Student: The target is a putative SnoaL-like aldol condensation-catalyzing enzyme from Inhella.

Target sequence: MDCQALEAEDLLRQFWQLANTQQWTAMGQLLDPGLRYEVPQTREFITGREGFVDFFATWPQPWRVEVERCIAQGDQLAVQMSFHDDSGSPMTCVGFYELAGGRIRRIVEYWPVNYEPPARHSAHVQRLP

Starting minibinder: MKEEIREEIASLEKRLRFLRGWLEALEESEEKDSAVARQAMERLRARIKKVEAELRAAKRRAQ

Here is the predicted structure of the unmutated complex.
């Protein structure tokens, strides 16, 4: 058991709990002032904690996240989340976080989109309804 | 002083810096009096106290 990994996961879960309860300034304090937030799929980025908080606080619909899985090693986390708003089915987010000094300093997020698979030549592949 | 004790002390010091930074962040927020923030800070203070005791014990073993 890695105590540092457990503490990192606890911070990550608290961060999103603060967001889910709209405690925006507390959420922002858990971000490093020079936070780098990146979404490679869209080539978008935000520099700074204020910009990150503003982006989420101004989301056009009410929203919340559920942390589905968090794997931590040292100061690094890999996180799977469900993002829920009124615009449709929940979206999946997979993110990689870097922590330092009790704050989040870097976030890289991917937002996979559901798709229909091509025909498979293997009989072993099954699909859920 | 054993290499294992040196590593233990360094690890505890790193954890303490992390936990103290986290506590400071919550204490500096405008919502520090919210139920969520107060619970988190209470847990952090207790954890910090525990890690401080572990650090003191490790340093005594290193003498």
């Amino acid at each position: 058991m890695d105590c540092q990994a457990l503490e990192a996961e606890d911070l990550l879960r608290q961060f999103w709990q603060l967001a889910n309860t709209q405690q925006w300034t507390a959420m922002g304090q858990l971000l490093d002032p020079g936070l780098r937030y990146e979404v490679p799929q869209t080539r978008e980025f935000i520099t700074g904690r204020e910009g990150f908080v503003d982006f989420f606080a101004t989301w056009p619909q009410p929203w919340r996240v559920e942390v589905e899985r968090c794997i931590a090693q040292g100061d690094q986390l890999a996180v799977q989340m469900s993002f829920h708003d009124d615009s449709g089915s929940p979206m999946t987010c997979v993110g990689f976080y870097e922590l330092a000094g009790g704050r989040i300093r870097r976030i890289v997020e991917y937002w996979p989109v559901n798709y229909e698979p091509p025909a498979r030549h293997s009989a072993h592949v099954q699909r859920l309804p | 002083m054993k290499e294992e004790i040196r590593e233990e002390i360094a690890s505890l010091e790193k954890r303490l810096r992390f936990l103290r930074g986290w506590l400071e962040a919550l204490e500096e927020s405008e919502e520090k009096d919210s139920a969520v923030a107060r619970q988190a800070m209470e847990r952090l203070r207790a954890r910090i106290k525990k890690v401080e005791a572990e650090l003191r014990a490790a340093k005594r073993r290193a003498q």

Tutor: All structures and binding outcomes here are computed predictions, and none is measured in an assay.

Student: Assess whether V36I in the binder damages binding to the target.

Tutor: It doesn't; predicted binding improves. On the binder's second helix, V36 touches target Q17. Isoleucine keeps that contact and reaches target T21, so its extra carbon probably covers more surface. In the binder's loop, S29 gains contact with target T25, while E30 and E31 lose hydrogen bonds to it. This mutant becomes the parent sequence.

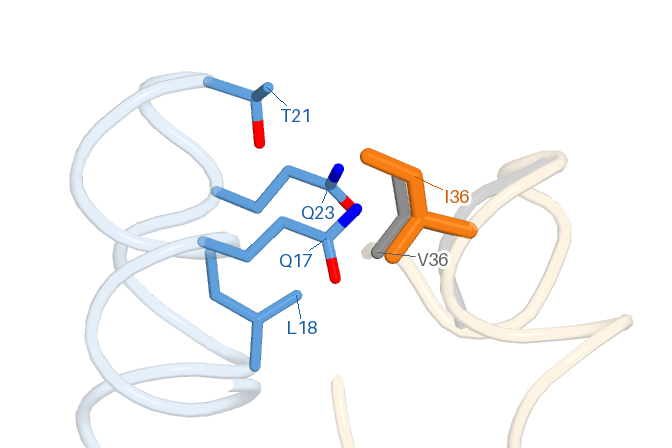
V36I beside target Q17, L18, T21 and Q23, with the old side chain gray, the new one orange and target residues blue. Dashes in these pictures mark polar contacts in a single prediction; the text counts only contacts that most of the models share.

Student: Does W22Y+K50A compromise binding relative to the parent sequence?

Tutor: No, it's a predicted improvement. On the first helix, W22 lies against target D10, L11 and Q14 and hydrogen bonds to Q14. Tyrosine trades that bond for bonds to D10 and its backbone, keeps the packing and adds target L30. Binder F18, L26 and A40 also gain contacts. Position 50 has no lasting contact either way, so tyrosine is the likelier cause, though it isn't isolated. Both substitutions carry forward.

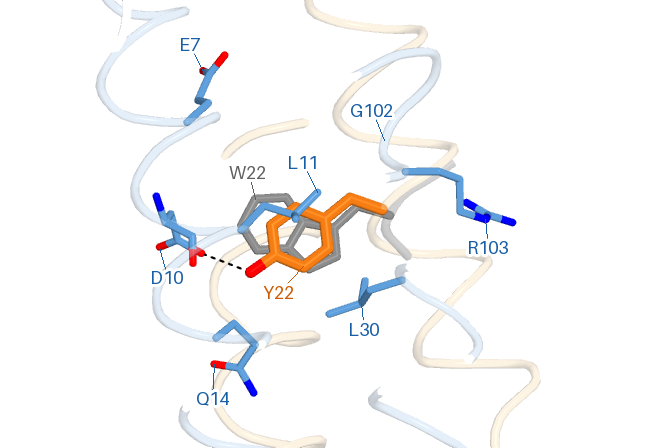
W22Y among target D10, L11, Q14 and L30.

Student: I'm tempted to drop F18Y+I36R from the panel. Would that mean missing a better binder?

Tutor: No, drop it; predicted binding declines sharply, with no reliable placement on the target. Binder F18, on the first helix, nestles among target E7, A8, L11, L99 and G102. A hydroxyl may be unwelcome in that largely nonpolar pocket, and arginine puts a charge where I36 meets target Q17 and T21. Either could be responsible. The parent sequence stays, as after any loss.

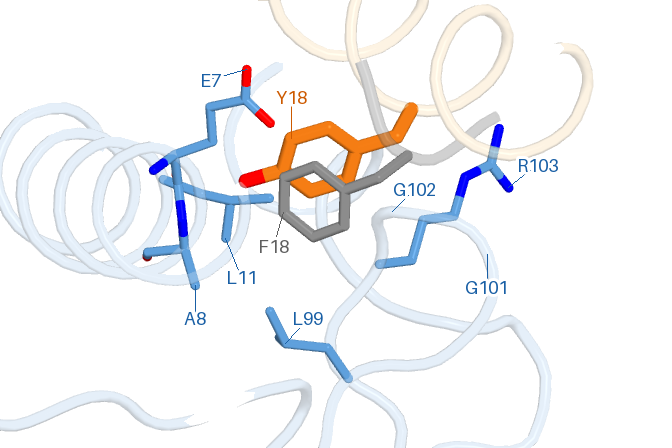
F18Y near target E7, A8, L11, L99 and G102.

Student: Would A40V hurt the binder's grip on the target?

Tutor: Yes, it would greatly weaken predicted binding. Valine touches target Q14 from the second helix just as alanine does, but binder Y22 loses its contact with Q14. The branched side chain may crowd that spot, though so small a shift hardly explains the size of the loss.

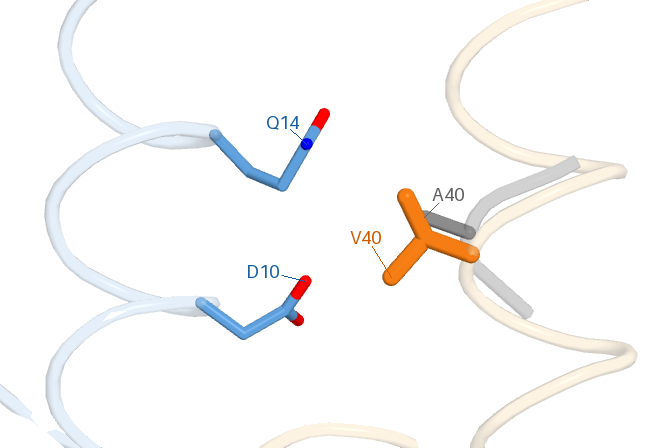
A40V beside target D10 and Q14.

Student: Assess whether Y22S+A25E damages binding.

Tutor: It does; modelled binding suffers badly, and the complex is uncertain. Serine keeps a hydroxyl but probably cannot reach target D10 or cover L11 and L30 as the ring does. Binder A25, on the first helix, sits against target Q29, L30 and R103, where glutamate may be too large despite the nearby positive charge.

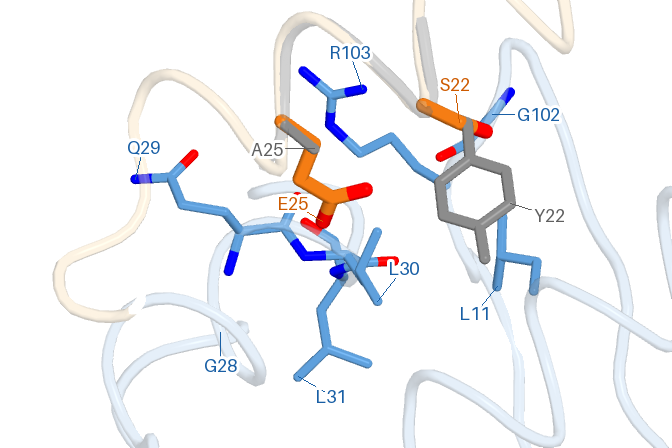
Y22S+A25E laid onto the earlier design's pose, near target L11, Q29, L30 and R103.

Student: Does L19Y+E28D compromise binding relative to the parent sequence?

Tutor: Yes, the prediction is far worse and offers no dependable binding position. On the first helix, L19 rests against target E7, while E28 only grazes target Q29 and R103. A bulky ring at the closer contact seems the likelier problem, but the shorter acid could contribute.

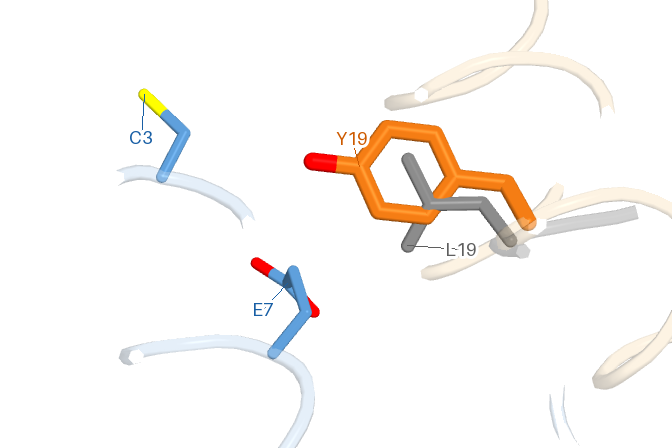
L19Y near target C3 and E7.

Student: If I drop F18H+L19K+E31D+R47K, do I miss a better binder?

Tutor: No; predicted binding falls steeply, with no trustworthy arrangement. Histidine and lysine make the binder's nonpolar 18 and 19 patch polar. In the loop, E31 hydrogen bonds to the backbone of target W24, T25 and A26, which the shorter aspartate may struggle to reach. R47, on the second helix, only brushes target E7. The blame cannot be divided.

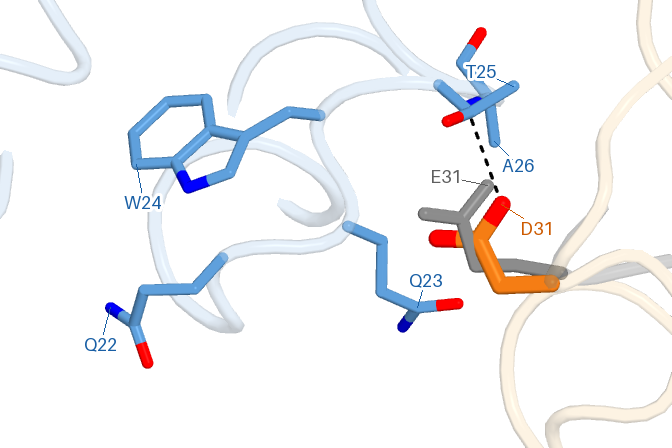
E31D beside target Q23, W24, T25 and A26.

Student: Would F18M loosen the binder's grip?

Tutor: Yes, it would weaken predicted binding drastically, leaving the placement unresolved. This substitution stands alone, so position 18 matters in its own right. Methionine is nonpolar but flexible, which suggests that the pocket by target L11 and L99 favors phenylalanine's flat, rigid, nonpolar ring. That also fits the mutants carrying tyrosine and histidine there.

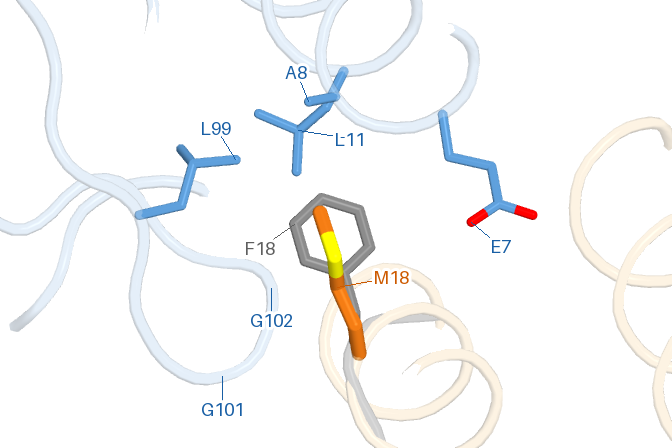
F18M among target E7, A8, L11, L99 and G102.

Student: Assess whether K14R+R17N+E31P+R47E damages binding.

Tutor: It does; computed binding suffers. On the first helix, K14's salt bridge to target D75 gives way to a faint arginine contact with target Q4, and position 17 skims target G101 either way. Proline loses E31's backbone bonds, and E47 puts a negative charge near target E7. Binder G21 also loses its backbone hydrogen bond to target R103. A new salt bridge from binder E28 to R103 apparently cannot offset all this.

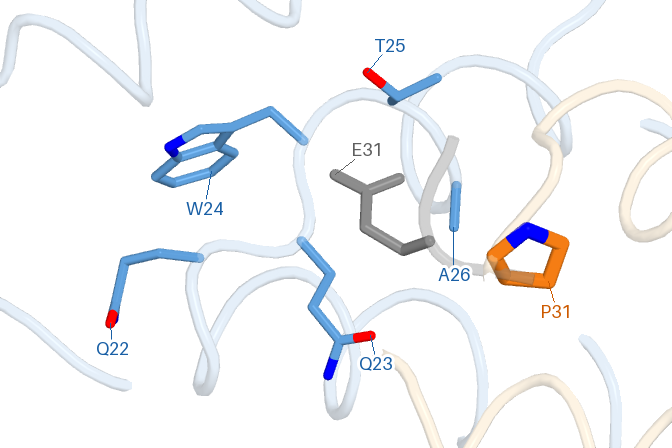
E31P beside target Q23, W24, T25 and A26.

Student: Does A37N compromise binding relative to the parent sequence?

Tutor: Yes, it compromises predicted binding severely. A37, on the second helix, has no lasting target contact. Asparagine hydrogen bonds to target W24 and the backbone of target Q22, while binder I36 loses target T21. These contacts don't readily explain the drop, but they show that added hydrogen bonds need not improve a prediction.

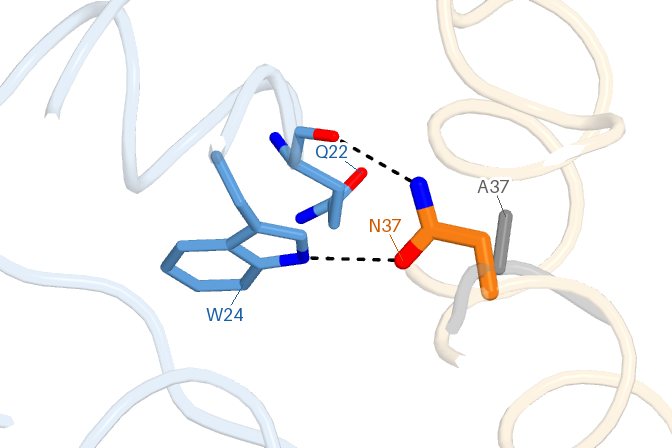
A37N near target Q22 and W24, with the old binder laid onto the new pose.

Student: I'm tempted to skip Y22K+A25N+E31D+R43K. Would I miss a better binder?

Tutor: No, skip it; predicted binding is far poorer, and no clear complex emerges. The binder loses its ring at 22, gains a larger polar group at 25 and shortens the acid at 31. R43, on the second helix, forms a salt bridge with target D10, which lysine might not reproduce. Any of these could matter.

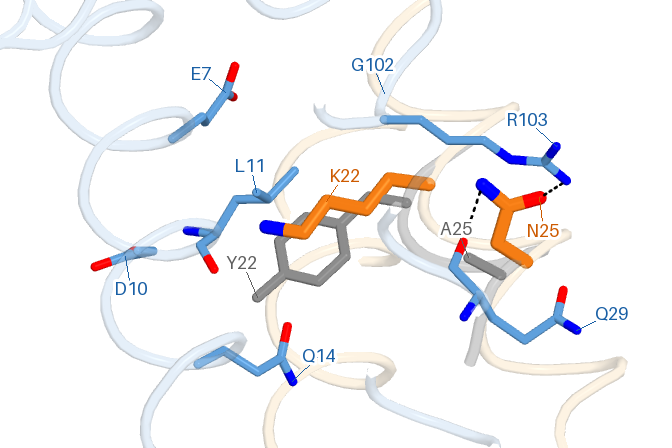
Y22K+A25N near target D10, L11, Q14, Q29 and R103.

Student: Would E31K hurt the binder's hold on the target?

Tutor: Yes, it would greatly weaken modelled binding. Lysine makes no lasting contact, so the bonds to the backbone of target W24, T25 and A26 vanish. Binder G21, Y22 and E30 lose contacts too, although E28 pairs with target R103. Backbone NH groups at the start of a helix welcome a carboxylate, so glutamate probably caps this target helix in a way lysine cannot.

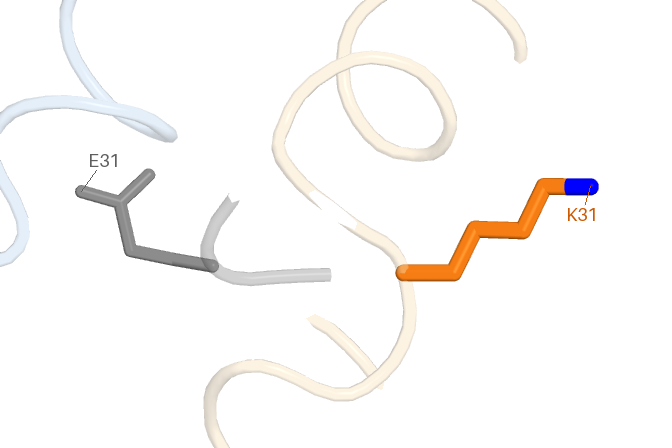
E31K, with the old binder laid onto the new pose and no target residue close enough to be drawn.

Student: Assess whether R43M+R47K damages binding.

Tutor: It does; predicted binding suffers heavily. Methionine gives up R43's salt bridge to target D10, and binder Y22 loses its packing and backbone bond with that same residue. Position 47 stays at the fringe of target E7. I infer that R43 and Y22 hold D10 together, though R43M isn't isolated.

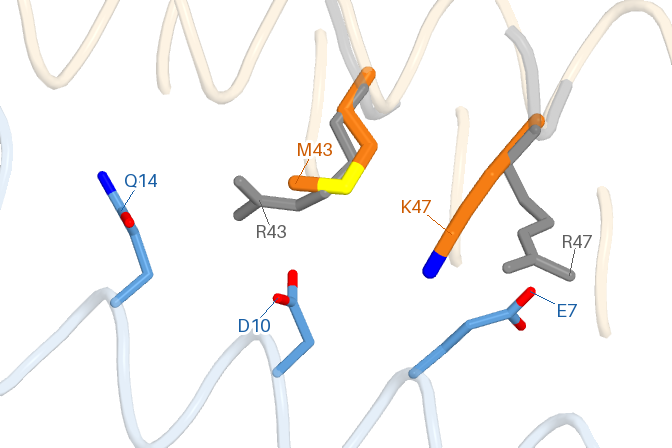
R43M+R47K near target E7, D10 and Q14.

Student: Does G21Y+E30T compromise binding relative to the parent sequence?

Tutor: Yes, predicted binding is much worse, and where the binder sits is unclear. G21 brings the first helix's backbone close enough to hydrogen bond with target R103, so a large ring may not fit. Threonine could also disturb the loop's contact from E30 to target T25.

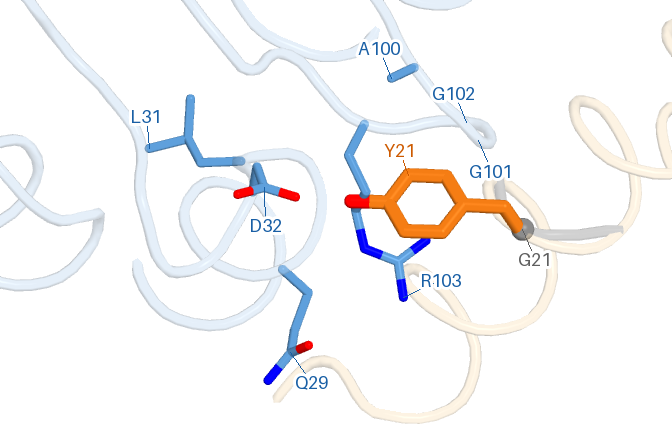
G21Y laid onto the earlier design's pose, near target Q29, G101, G102 and R103.

Student: Would leaving out K14W+Y22D+A25L+R47G mean missing a better binder?

Tutor: No, leave it out; computed binding falls far, without a credible docking position. Tryptophan cannot keep K14's salt bridge to target D75, and aspartate replaces the ring with a negative charge near target D10. Leucine may crowd target Q29 and L30, and glycine may loosen the second helix. No single cause can be picked out.

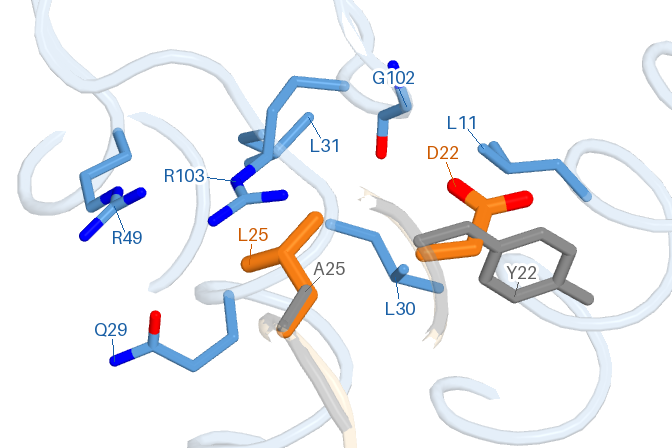
Y22D+A25L laid onto the earlier design's pose, near target L11, Q29, L30 and R103.

Student: Would Y22L hurt the binder's grip?

Tutor: Yes, it would weaken predicted binding sharply, with no convincing fit. Leucine could suit target L11 and L30, but it has neither a broad ring nor a hydroxyl for D10. Hydrophobicity alone seems insufficient: tyrosine and tryptophan both give a defined complex, and both are aromatics that can donate a hydrogen bond.

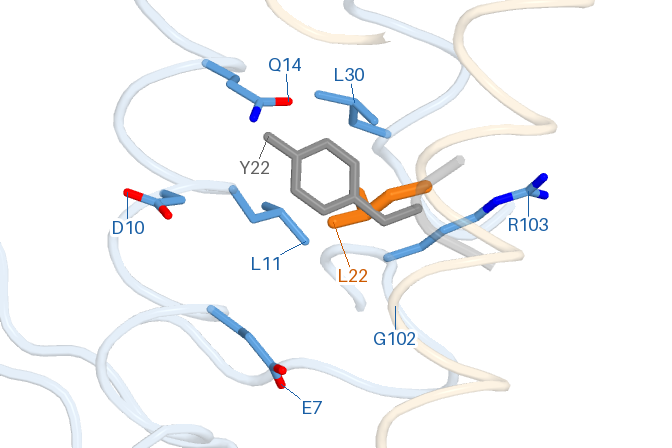
Y22L among target D10, L11, Q14 and L30.

Student: Assess whether Y22W+I36V damages binding.

Tutor: It does; predicted binding suffers. Both positions return to their starting residues. Tryptophan bonds to target Q14 instead of D10 and loses L30, while valine loses target T21. Binder R43's salt bridge to D10 and A40's contact with Q14 also disappear. K50A remains, so it cannot preserve the earlier gains by itself.

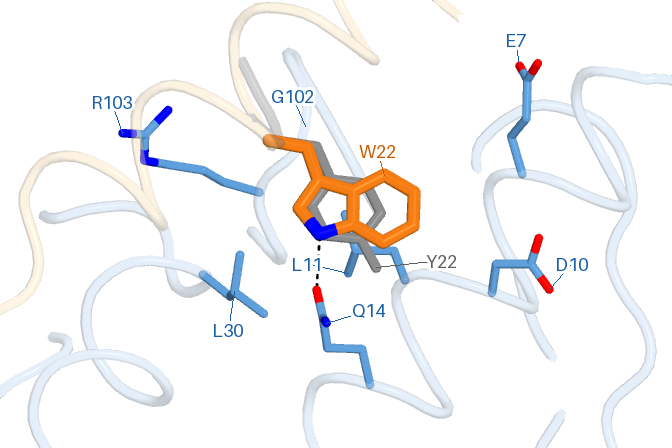
Y22W among target D10, L11, Q14 and L30.

Student: Does I36L+A37N+K49A+V51L compromise binding relative to the parent sequence?

Tutor: No, it's a predicted improvement, and all of these second-helix substitutions are kept. Leucine at 36 gives up target T21 but lies against Q14, Q17 and L18, and its backbone hydrogen bonds to Q14. N37 now bonds to target Q14 and Q23. Position 49 stays clear of the target, and L51 just brushes target E7. A37N alone fares badly with different partners, so its effect seems to depend on context, perhaps on L36. No one substitution can take the credit.

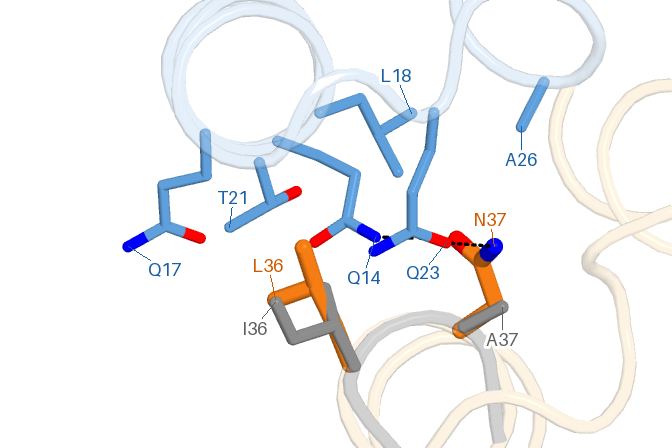
I36L+A37N near target Q14, Q17, L18, T21 and Q23.

Student: Which design is best overall?

Tutor: That last mutant. It has a confidently modelled interface and is predicted to bind far better than the start, carrying W22Y+V36L+A37N+K49A+K50A+V51L.

Final sequence: MKEEIREEIASLEKRLRFLRGYLEALEESEEKDSALNRQAMERLRARIAALEAELRAAKRRAQ

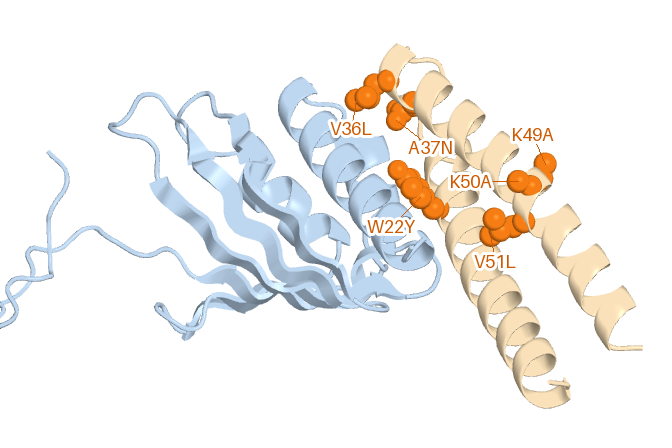
The final complex, with the target pale blue, the binder pale orange and side chains that differ from the start as orange spheres.

Student: What does this target want from a binder?

Tutor: The predictions favor phenylalanine at binder position 18 for the pocket by target L11 and L99, tyrosine at 22 to cover L11 and L30 while bonding to D10, and glutamate at 31 for the backbone of target W24 to A26. Single substitutions support each of these, as they do alanine over valine at 40.

With less certainty, they favor arginine at binder 43 for target D10, leucine at 19 against target E7, and small residues at 21 and 25. Position 36 suits a larger aliphatic side chain than valine, with the best result coming from L36 alongside N37 near target Q14.

They argue against polar or flexible replacements at binder 18, non-aromatic residues at 22, reversing the charge at 31, and adding asparagine at 37 on its own. Bulk at the close contacts and an acid facing target E7 also look worth avoiding.